The surface this binder covers lies on a transcriptional repressor from Actinomycetota. It is made of helices and their adjoining loops, with positively charged arginines set beside glycines, threonines and small hydrophobic side chains.

Target sequence: MAETSADTLIAGLRRAGFRITGARRGVCAVLAGAPGAHLTAAEIATRVTADTSTVYRTLEALERIGYVTHVHMGHGPGVYHVAPVHPHHHLVCESCGIAVDVPARALESAVASVTEPHGFIADATHFAIVGRCRTCAGGDR

The starting design is a 73-residue minibinder that meets this surface with two helices: MSRKEKLRKEYREKRKEWYKLEGKYSKIFKELKKYGGNPSKKDRKRFKKMFDKLDKENFKVEDEIKALREELQ

Structure prediction before any mutation:
């Protein structure tokens, strides 16, 4: 599994013309140190000792240059993670918040079977499949 | 020593200074990591102050490097 390093994220911000503050270094370090983790801006702000507004601006910049993406977990705040090398769909548990990345091809035929008869081409990069993981769905029994 | 040779020497010295600043950032992050991602409000202010001071120093060095690079073109 290839991990995106903090240095890679920082270099990307520099190439895009951003100055690299300690707060921005911190955001990059948190994202790189938690590969696969989905973090809110508030959670990142706590870890980097920066204002939430500063964190949002850094995440927005990283997203603009393609290194980070965000997903809304049901009705809660958006969560951010390092953008995967390949497009992914997300499965989100609305109870515990776990987010599972699945390959785009795993849903390809199902999505096509719904969209093609309607003359529609889906953009699956900005939505998640929301439900409950097996633990949460079964654990209440 | 030619003007260009002087500028190249200054550039190399400023880049050494810049790399030392990277080490200072690394030290602060190592210290911050000891708090497990949830430092107190007082400690958050202390770290912010440390970063603000270092950012000011770092931006000055970066500006000097940029100016030297432009003169060397």
């Amino acid at each position: 599994m290839a991990e995106t390093s903090a240095d890679t994220l920082i270099a990307g911000l520099r190439r895009a013309g951003f100055r690299i503050t300690g707060a921005r270094r911190g955001v990059c370090a948190v994202l790189a140190g938690a590969p696969g983790a989905h973090l809110t801006a508030a959670e990142i702000a706590t870890r980097v000792t920066a204002d939430t507004s500063t964190v949002y601006r850094t995440l927005e910049a990283l997203e603009r240059i393609g290194y980070v993406t965000h997903v809304h977990m049901g009705h809660g705040p958006g969560v951010y993670h390092v953008a995967p090398v390949h497009p992914h769909h997300h499965l989100v548990c609305e109870s515990c918040g776990i987010a599972v990345d699945v390959p785009a091809r795993a849903l390809e035929s199902a999505v096509a079977s719904v969209t093609e008869p309607h003359g529609f081409i889906a953009d699956a990069t900005h939505f998640a499949i929301v439900g409950r993981c097996r633990t949460c769905a079964g654990g209440d029994r | 020593m030619s003007r260009k040779e002087k500028l190249r020497k200054e550039y190399r010295e400023k880049r050494k200074e810049w790399y030392k600043l990277e080490g200072k950032y690394s030290k602060i992050f190592k210290e911050l990591k000891k708090y497990g991602g949830n430092p107190s409000k007082k400690d958050r202010k202390r770290f912010k102050k440390m970063f603000d001071k270092l950012d000011k120093e770092n931006f000055k060095v970066e500006d000097e490097i940029k100016a030297l690079r432009e003169e060397l073109q």

All structures and binding verdicts here are computed predictions about the interface, and none has been tested by experiment. Each variant is made from, and compared with, the best design so far, called the template.

## Variant 1

Is F59->Y predicted to give a better binder, a worse one, or an equivalent one?

A worse one. In the binder's second helix, F59 rests against target R19, I20 and T21 and makes a backbone hydrogen bond to R19. With tyrosine, the binder cannot be placed reliably on the target. The added hydroxyl may be hard to accommodate, but no contact demonstrates this. The template keeps F59.

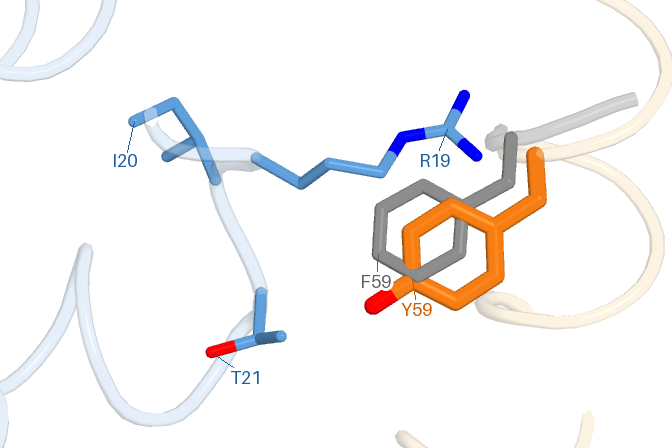
F59->Y laid onto the template's pose near target R19, I20 and T21, with the old side chain gray, the new one orange and target residues blue. Dashes in these pictures mark polar contacts in a single prediction; the description keeps to bonds found in a majority of the models.

## Variant 2

Do Y25->F and E62->V make this a better binder?

No, the prediction is worse, and neither is kept. Binder Y25 lies against target G22 and R25, while binder E62 forms a salt bridge with target R19. The variant has no dependable binding position. Losing a charge pair plausibly costs more than losing a hydroxyl, though this comparison cannot separate the two.

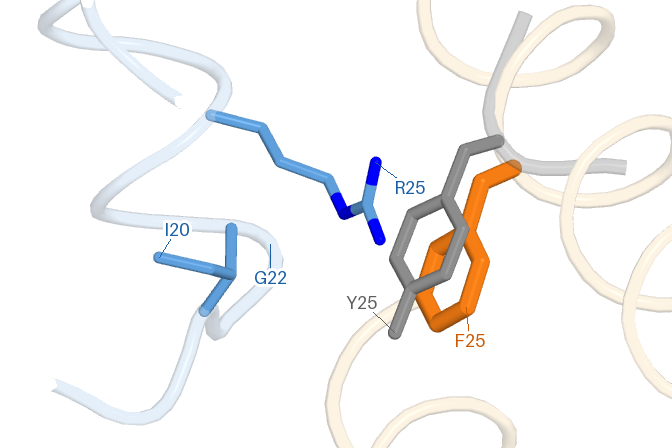
Y25->F laid onto the template's pose, beside target I20, G22 and R25.

## Variant 3

Is the predicted effect of F29->D on affinity enhancing, neutral or detrimental?

Detrimental. F29, in the binder's first helix, covers target R25 and G26. Aspartate might seem a natural partner for arginine, yet no convincing complex emerges. Glycine and the arginine's hydrocarbon stem probably suit a nonpolar neighbor better than a short, charged one. The template stands.

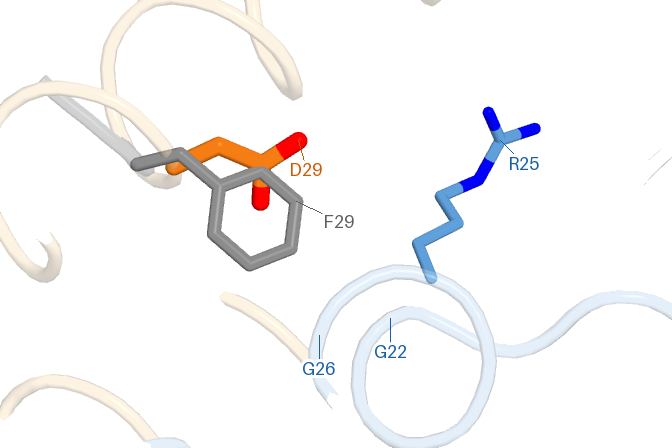
F29->D superimposed on the template's pose, with target G22, R25 and G26.

## Variant 4

Is the variant with E22->D and E62->D an improvement over the template?

No, it is a predicted step backward and is dropped. Binder E22 forms salt bridges with target R14 and R25, as binder E62 does with target R19. Both mutations preserve charge but shorten the side chain by one carbon, and the binder's placement becomes uncertain. Reach therefore seems to matter for at least one of them.

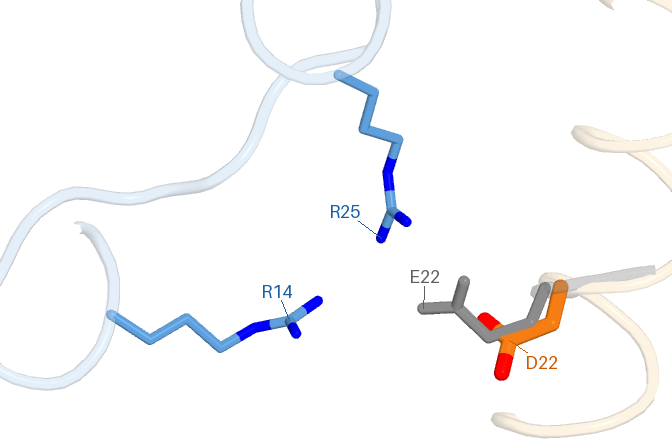
E22->D laid onto the template's pose, with target R14 and R25.

## Variant 5

With F51->Y and F59->I, is the binder better, worse or equivalent?

Worse, by prediction, so both phenylalanines stay. On the second helix, F51 sits against target G22 and F59 against target R19, I20 and T21. One mutation adds a polar hydroxyl and the other trades a flat ring for a branched chain. Without a reliable model of the complex, neither can be singled out.

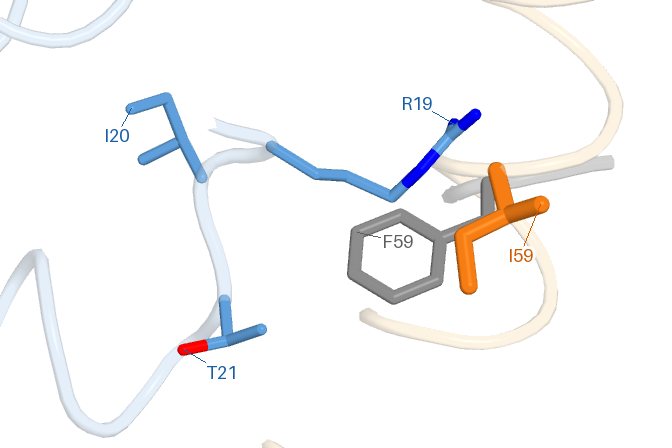
F59->I beside target R19, I20 and T21.

## Variant 6

Does F29->L make this a better binder?

Yes, it is predicted to, and L29 enters the template. Phenylalanine touches target R25 and G26, whereas leucine keeps only R25, so the contacts do not explain the gain. Taken with the aspartate result, this suggests that the position suits a hydrophobic side chain smaller than an aromatic ring.

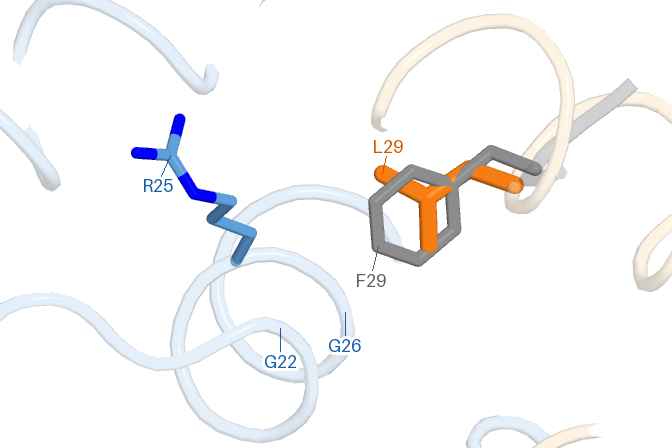
F29->L with target G22, R25 and G26.

## Variant 7

Are E10->K, E22->D, K30->E and F59->M together enhancing, neutral or detrimental for affinity?

Strongly detrimental in the prediction, and none is kept. Binder E10 and K30 have no steady contact with the target. Suspicion falls more naturally on shortening E22, which pairs with target R14 and R25, and on removing the ring beside target R19, I20 and T21. The variant finds no clear binding position, so this remains an inference.

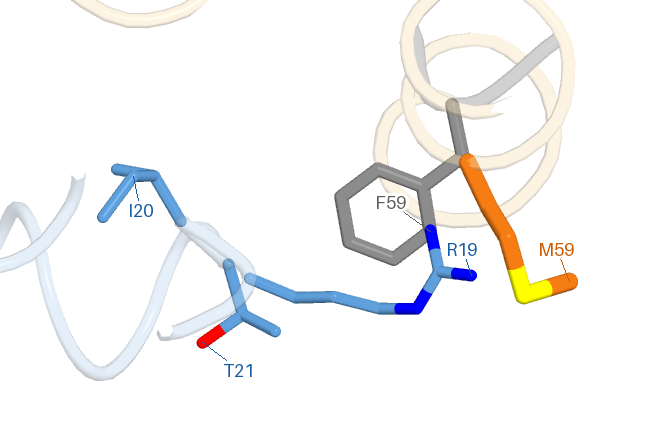
F59->M next to target R19, I20 and T21.

## Variant 8

Is the D55->N variant an improvement over the template?

No, predicted binding declines, and D55 stays. In the second helix, either side chain rests on target T21 and hydrogen-bonds to the backbone of target G22, so the contacts leave the loss unexplained. A charged carboxylate may accept that hydrogen bond more strongly than a neutral amide.

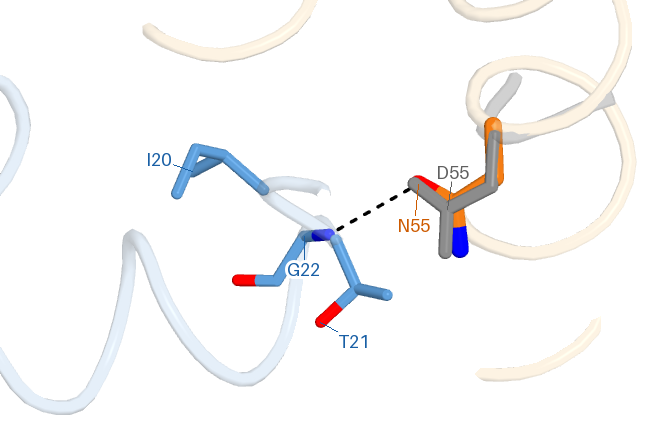
D55->N with target I20, T21 and G22.

## Variant 9

Do Y25->L, L29->A, R44->K and D55->F give a better, worse or equivalent binder?

A far worse one is predicted, with no trustworthy placement, and the template is unchanged. Binder Y25 and L29 both lean on target R25, and both shrink. Binder R44, against target T49, is replaced without changing charge. Phenylalanine's side chain cannot supply D55's hydrogen bond to target G22. Several losses probably add up, but their shares are unknown.

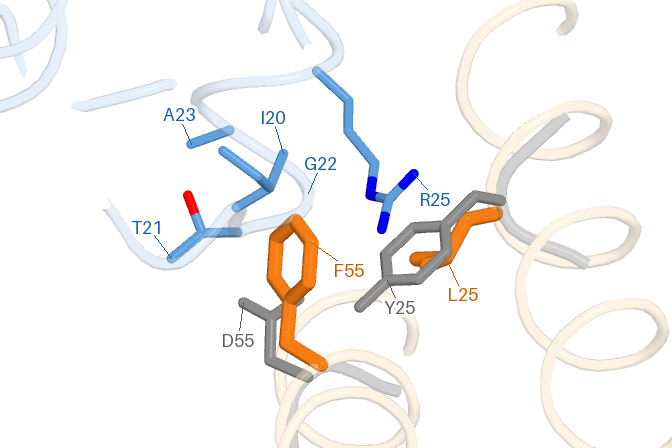
D55->F and Y25->L laid onto the template's pose, near target I20, T21, G22, A23 and R25.

## Variant 10

Do E22->F and F51->Y make this a better binder?

No, the modelled binding is worse, and both are discarded. Binder F22 still touches target R25, but the salt bridges to R14 and R25 are gone. Binder Y51 retains the contact with target G22, and binder L29 gains one with target G26. The missing charge pairs are the likelier cause, although the tyrosine may contribute.

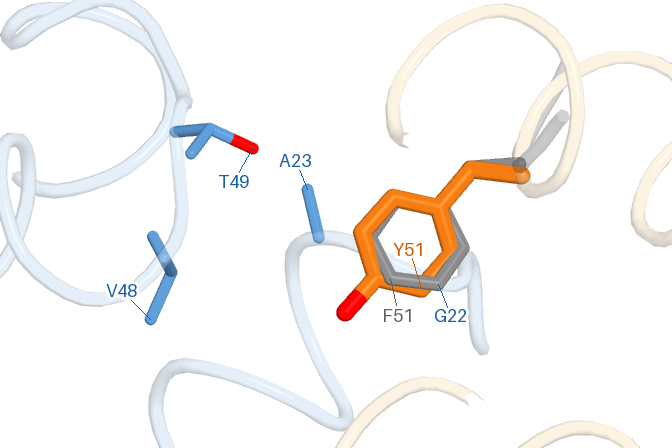
F51->Y among target G22, A23, V48 and T49.

## Variant 11

How should E62->V be classed for predicted affinity: enhancing, neutral or detrimental?

Strongly detrimental, so E62 remains. Valine loses the salt bridge to target R19 and makes no steady contact in its place. Nearby, binder F59 loses its backbone hydrogen bond to R19 and its contact with target I20. The glutamate thus appears to help seat this part of the second helix on the target loop.

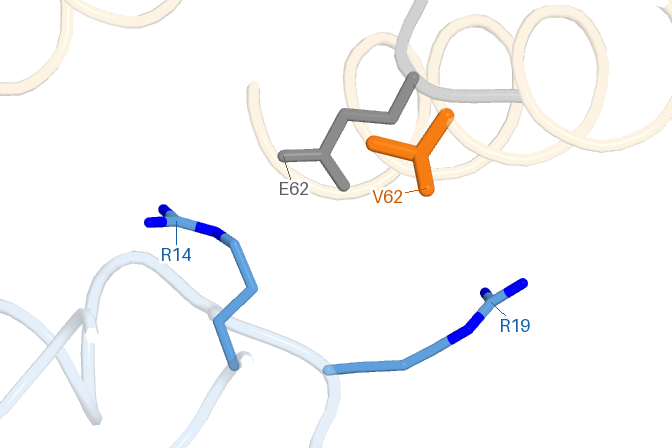
E62->V with target R14 and R19.

## Variant 12

Is the variant carrying E22->P, L32->A, F59->Y and D63->N an improvement over the template?

No, it is a large predicted step backward and is set aside. No reliable complex is found. Proline and asparagine remove charges that pair with target R14, R25 and R19, and proline may also distort the first helix. Alanine shortens the side chain lying on target V48 and T49, while F59->Y is already unfavorable alone.

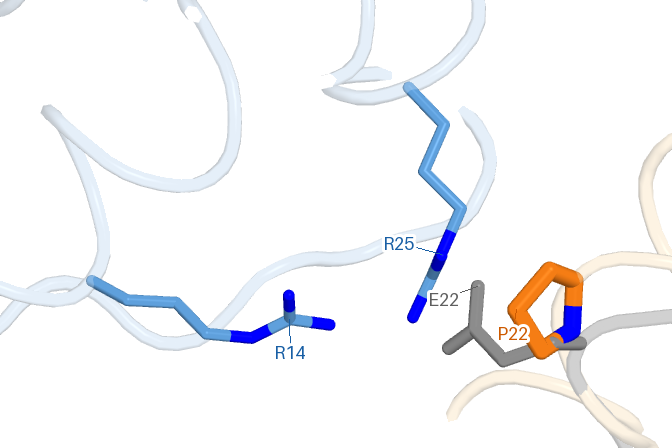
E22->P superimposed on the template's pose, beside target R14 and R25.

## Variant 13

With K33->L and R44->K, is the binder better, worse or equivalent?

Better, as computed, and both join the template. Binder K33 has no steady partner, but L33 settles against target A29. Binder R44 rests on target T49, whereas K44 lies against target T46 and hydrogen-bonds to the backbone of A45, T46 and V48.

Elsewhere, binder P39 meets target R47, and binder K48 and F51 meet target T49, though binder L32 loses its hold on target V48. Leucine suits alanine's nonpolar surface and lysine's ammonium group suits backbone carbonyls, so either or both may account for the gain.

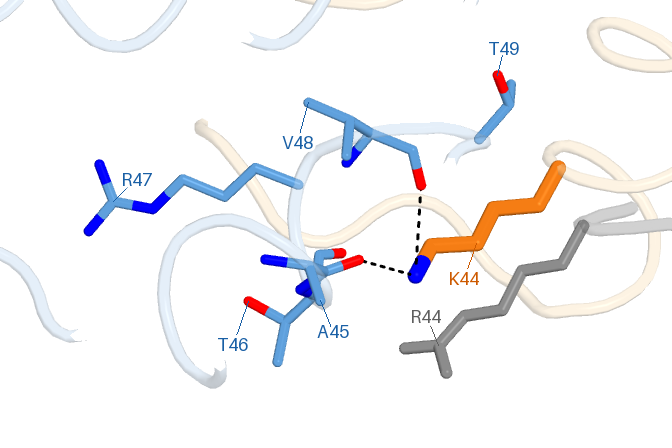
R44->K with target A45, T46, R47, V48 and T49.

## Variant 14

Do L32->A and L33->E make this a better binder?

No, it is expected to bind less well, and the leucines stay. Binder L32 only grazes target R47, V48 and T49, while L33 rests on target A29. Neither replacement holds a contact, and binder F51 also loses target T49. This end of the first helix seems to need hydrophobic bulk.

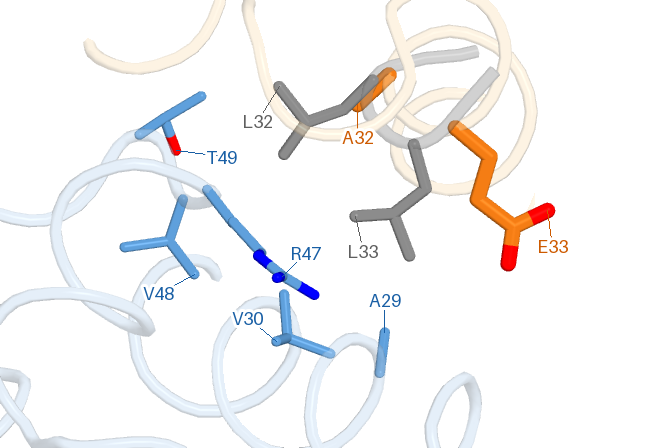
L33->E and L32->A near target A29, V30, R47, V48 and T49.

## Variant 15

Is the combined effect of I28->V, L32->M, N38->P and P39->L on affinity enhancing, neutral or detrimental?

Enhancing, by prediction, and all four are carried forward. Binder M32 turns a glancing contact into packing against target G26 and V48. In the binder's loop, P38 rests on target T46, which N38 only brushes. L39 keeps proline's contact with target R47, adds V48 and forms a backbone-to-backbone hydrogen bond with T46. Binder position 28 has no steady contact before or after.

Binder L33 also reaches target V30, while binder K44 gives up its hydrogen bonds to target T46 and V48. A closer nonpolar fit plausibly outweighs those losses, though no single mutation can take the credit.

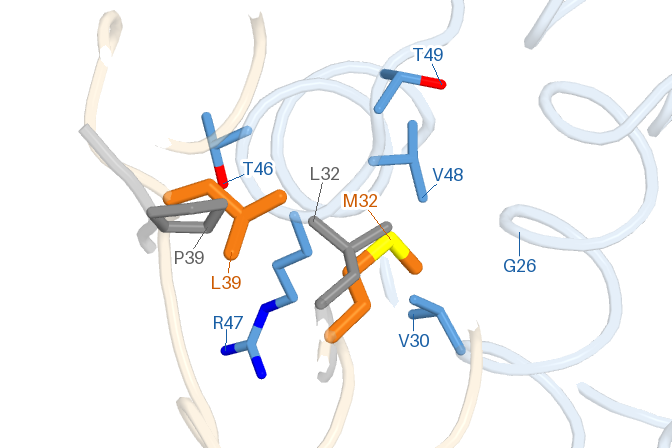
L32->M and P39->L with target G26, V30 and T46 through T49.

## Variant 16

Is the variant with F47->T and F59->E an improvement over the template?

No, it is predicted to be on par, and the template stands. Binder T47 sits against target T49, which F47 hardly reaches. Binder E59 gives up the ring's packing on target R19, I20 and T21 and only skims R19. A gain may offset a loss, or negative charge near the arginine may compensate. Either way, F59 is replaceable in this setting.

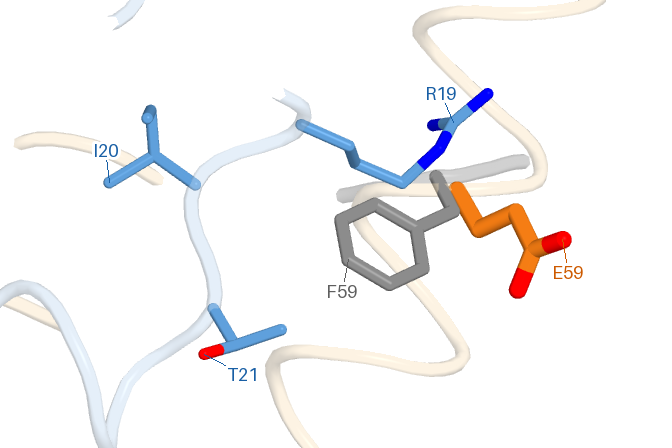
F59->E beside target R19, I20 and T21.

## Variant 17

Do K16->A, Y19->W, K24->E and Y25->F give a better, worse or equivalent binder?

A roughly equivalent one is predicted, and none is adopted. Binder positions 16, 19 and 24 make no steady contact in either design. F25 lies on target G22 and R25 as tyrosine does, though binder F59 loses target I20. The hydroxyl appears dispensable, which fits E62->V being the main liability in variant 2.

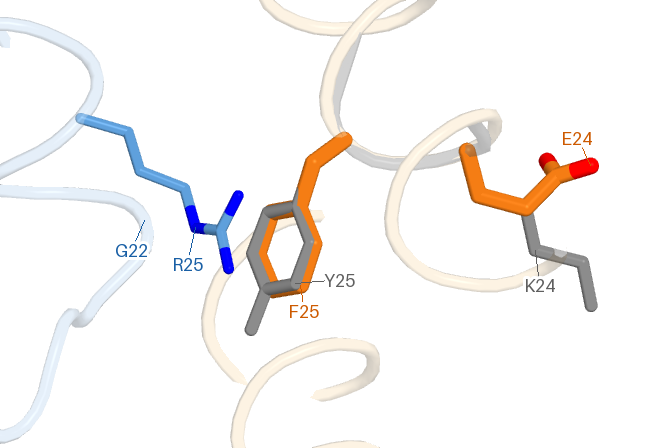
Y25->F and K24->E near target G22 and R25, with the template laid onto the variant's pose.

## Variant 18

Do E22->W, M32->E, K44->R and D55->L make this a better binder?

No, the prediction is far worse, with no credible placement, and all are dropped. Tryptophan cannot form salt bridges with target R14 and R25, and leucine's side chain cannot hydrogen-bond to target G22. Glutamate brings charge to the nonpolar contact with target G26 and V48, and arginine changes the group facing target A45 and T46. Any of these could contribute.

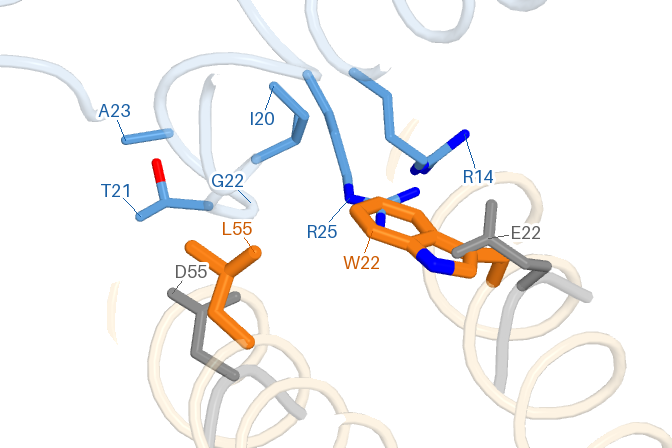
E22->W and D55->L laid onto the template's pose, near target R14, I20 through A23, and R25.

## What the target asks of a binder

The best design overall is variant 15, predicted to bind far better than the start, with a confidently modelled interface. It carries I28->V, F29->L, L32->M, K33->L, N38->P, P39->L and R44->K.

Final sequence: MSRKEKLRKEYREKRKEWYKLEGKYSKVLKEMLKYGGPLSKKDKKRFKKMFDKLDKENFKVEDEIKALREELQ

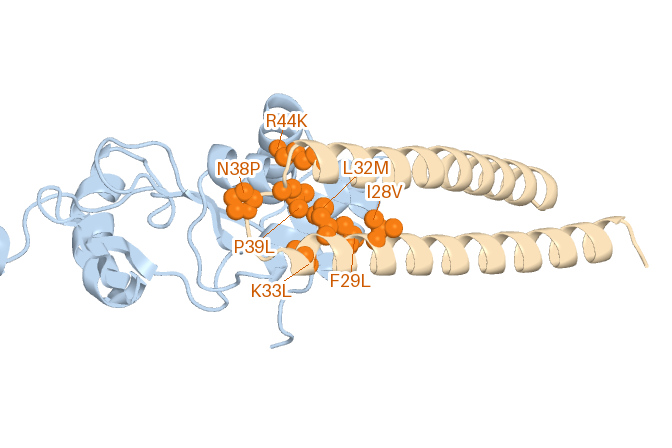
The final complex, with the target pale blue, the binder pale orange and side chains that differ from the start as orange spheres.

The predictions favor acidic partners for the target's arginines: binder E22 for R14 and R25, and binder E62 and D63 for R19. They also favor aspartate at binder position 55, against the backbone of target G22. Binder W18, Y25, F51 and F59 supply aromatic packing, although phenylalanine at 25 and glutamate at 59 are each tolerated alongside other mutations.

Farther along, they favor nonaromatic hydrophobic side chains, with binder L29, M32 and L33 covering target R25, G26, A29, V30 and V48. Binder P38, L39 and K44 engage target A45 through V48 by packing and hydrogen bonds to the backbone. Of the adopted mutations, only F29->L is shown to help alone.

The predictions argue against removing the charge at binder positions 22, 55 or 62, shortening E22 and E62 together, placing tyrosine at 59, or putting acids or alanine into the hydrophobic patch formed by positions 29, 32 and 33.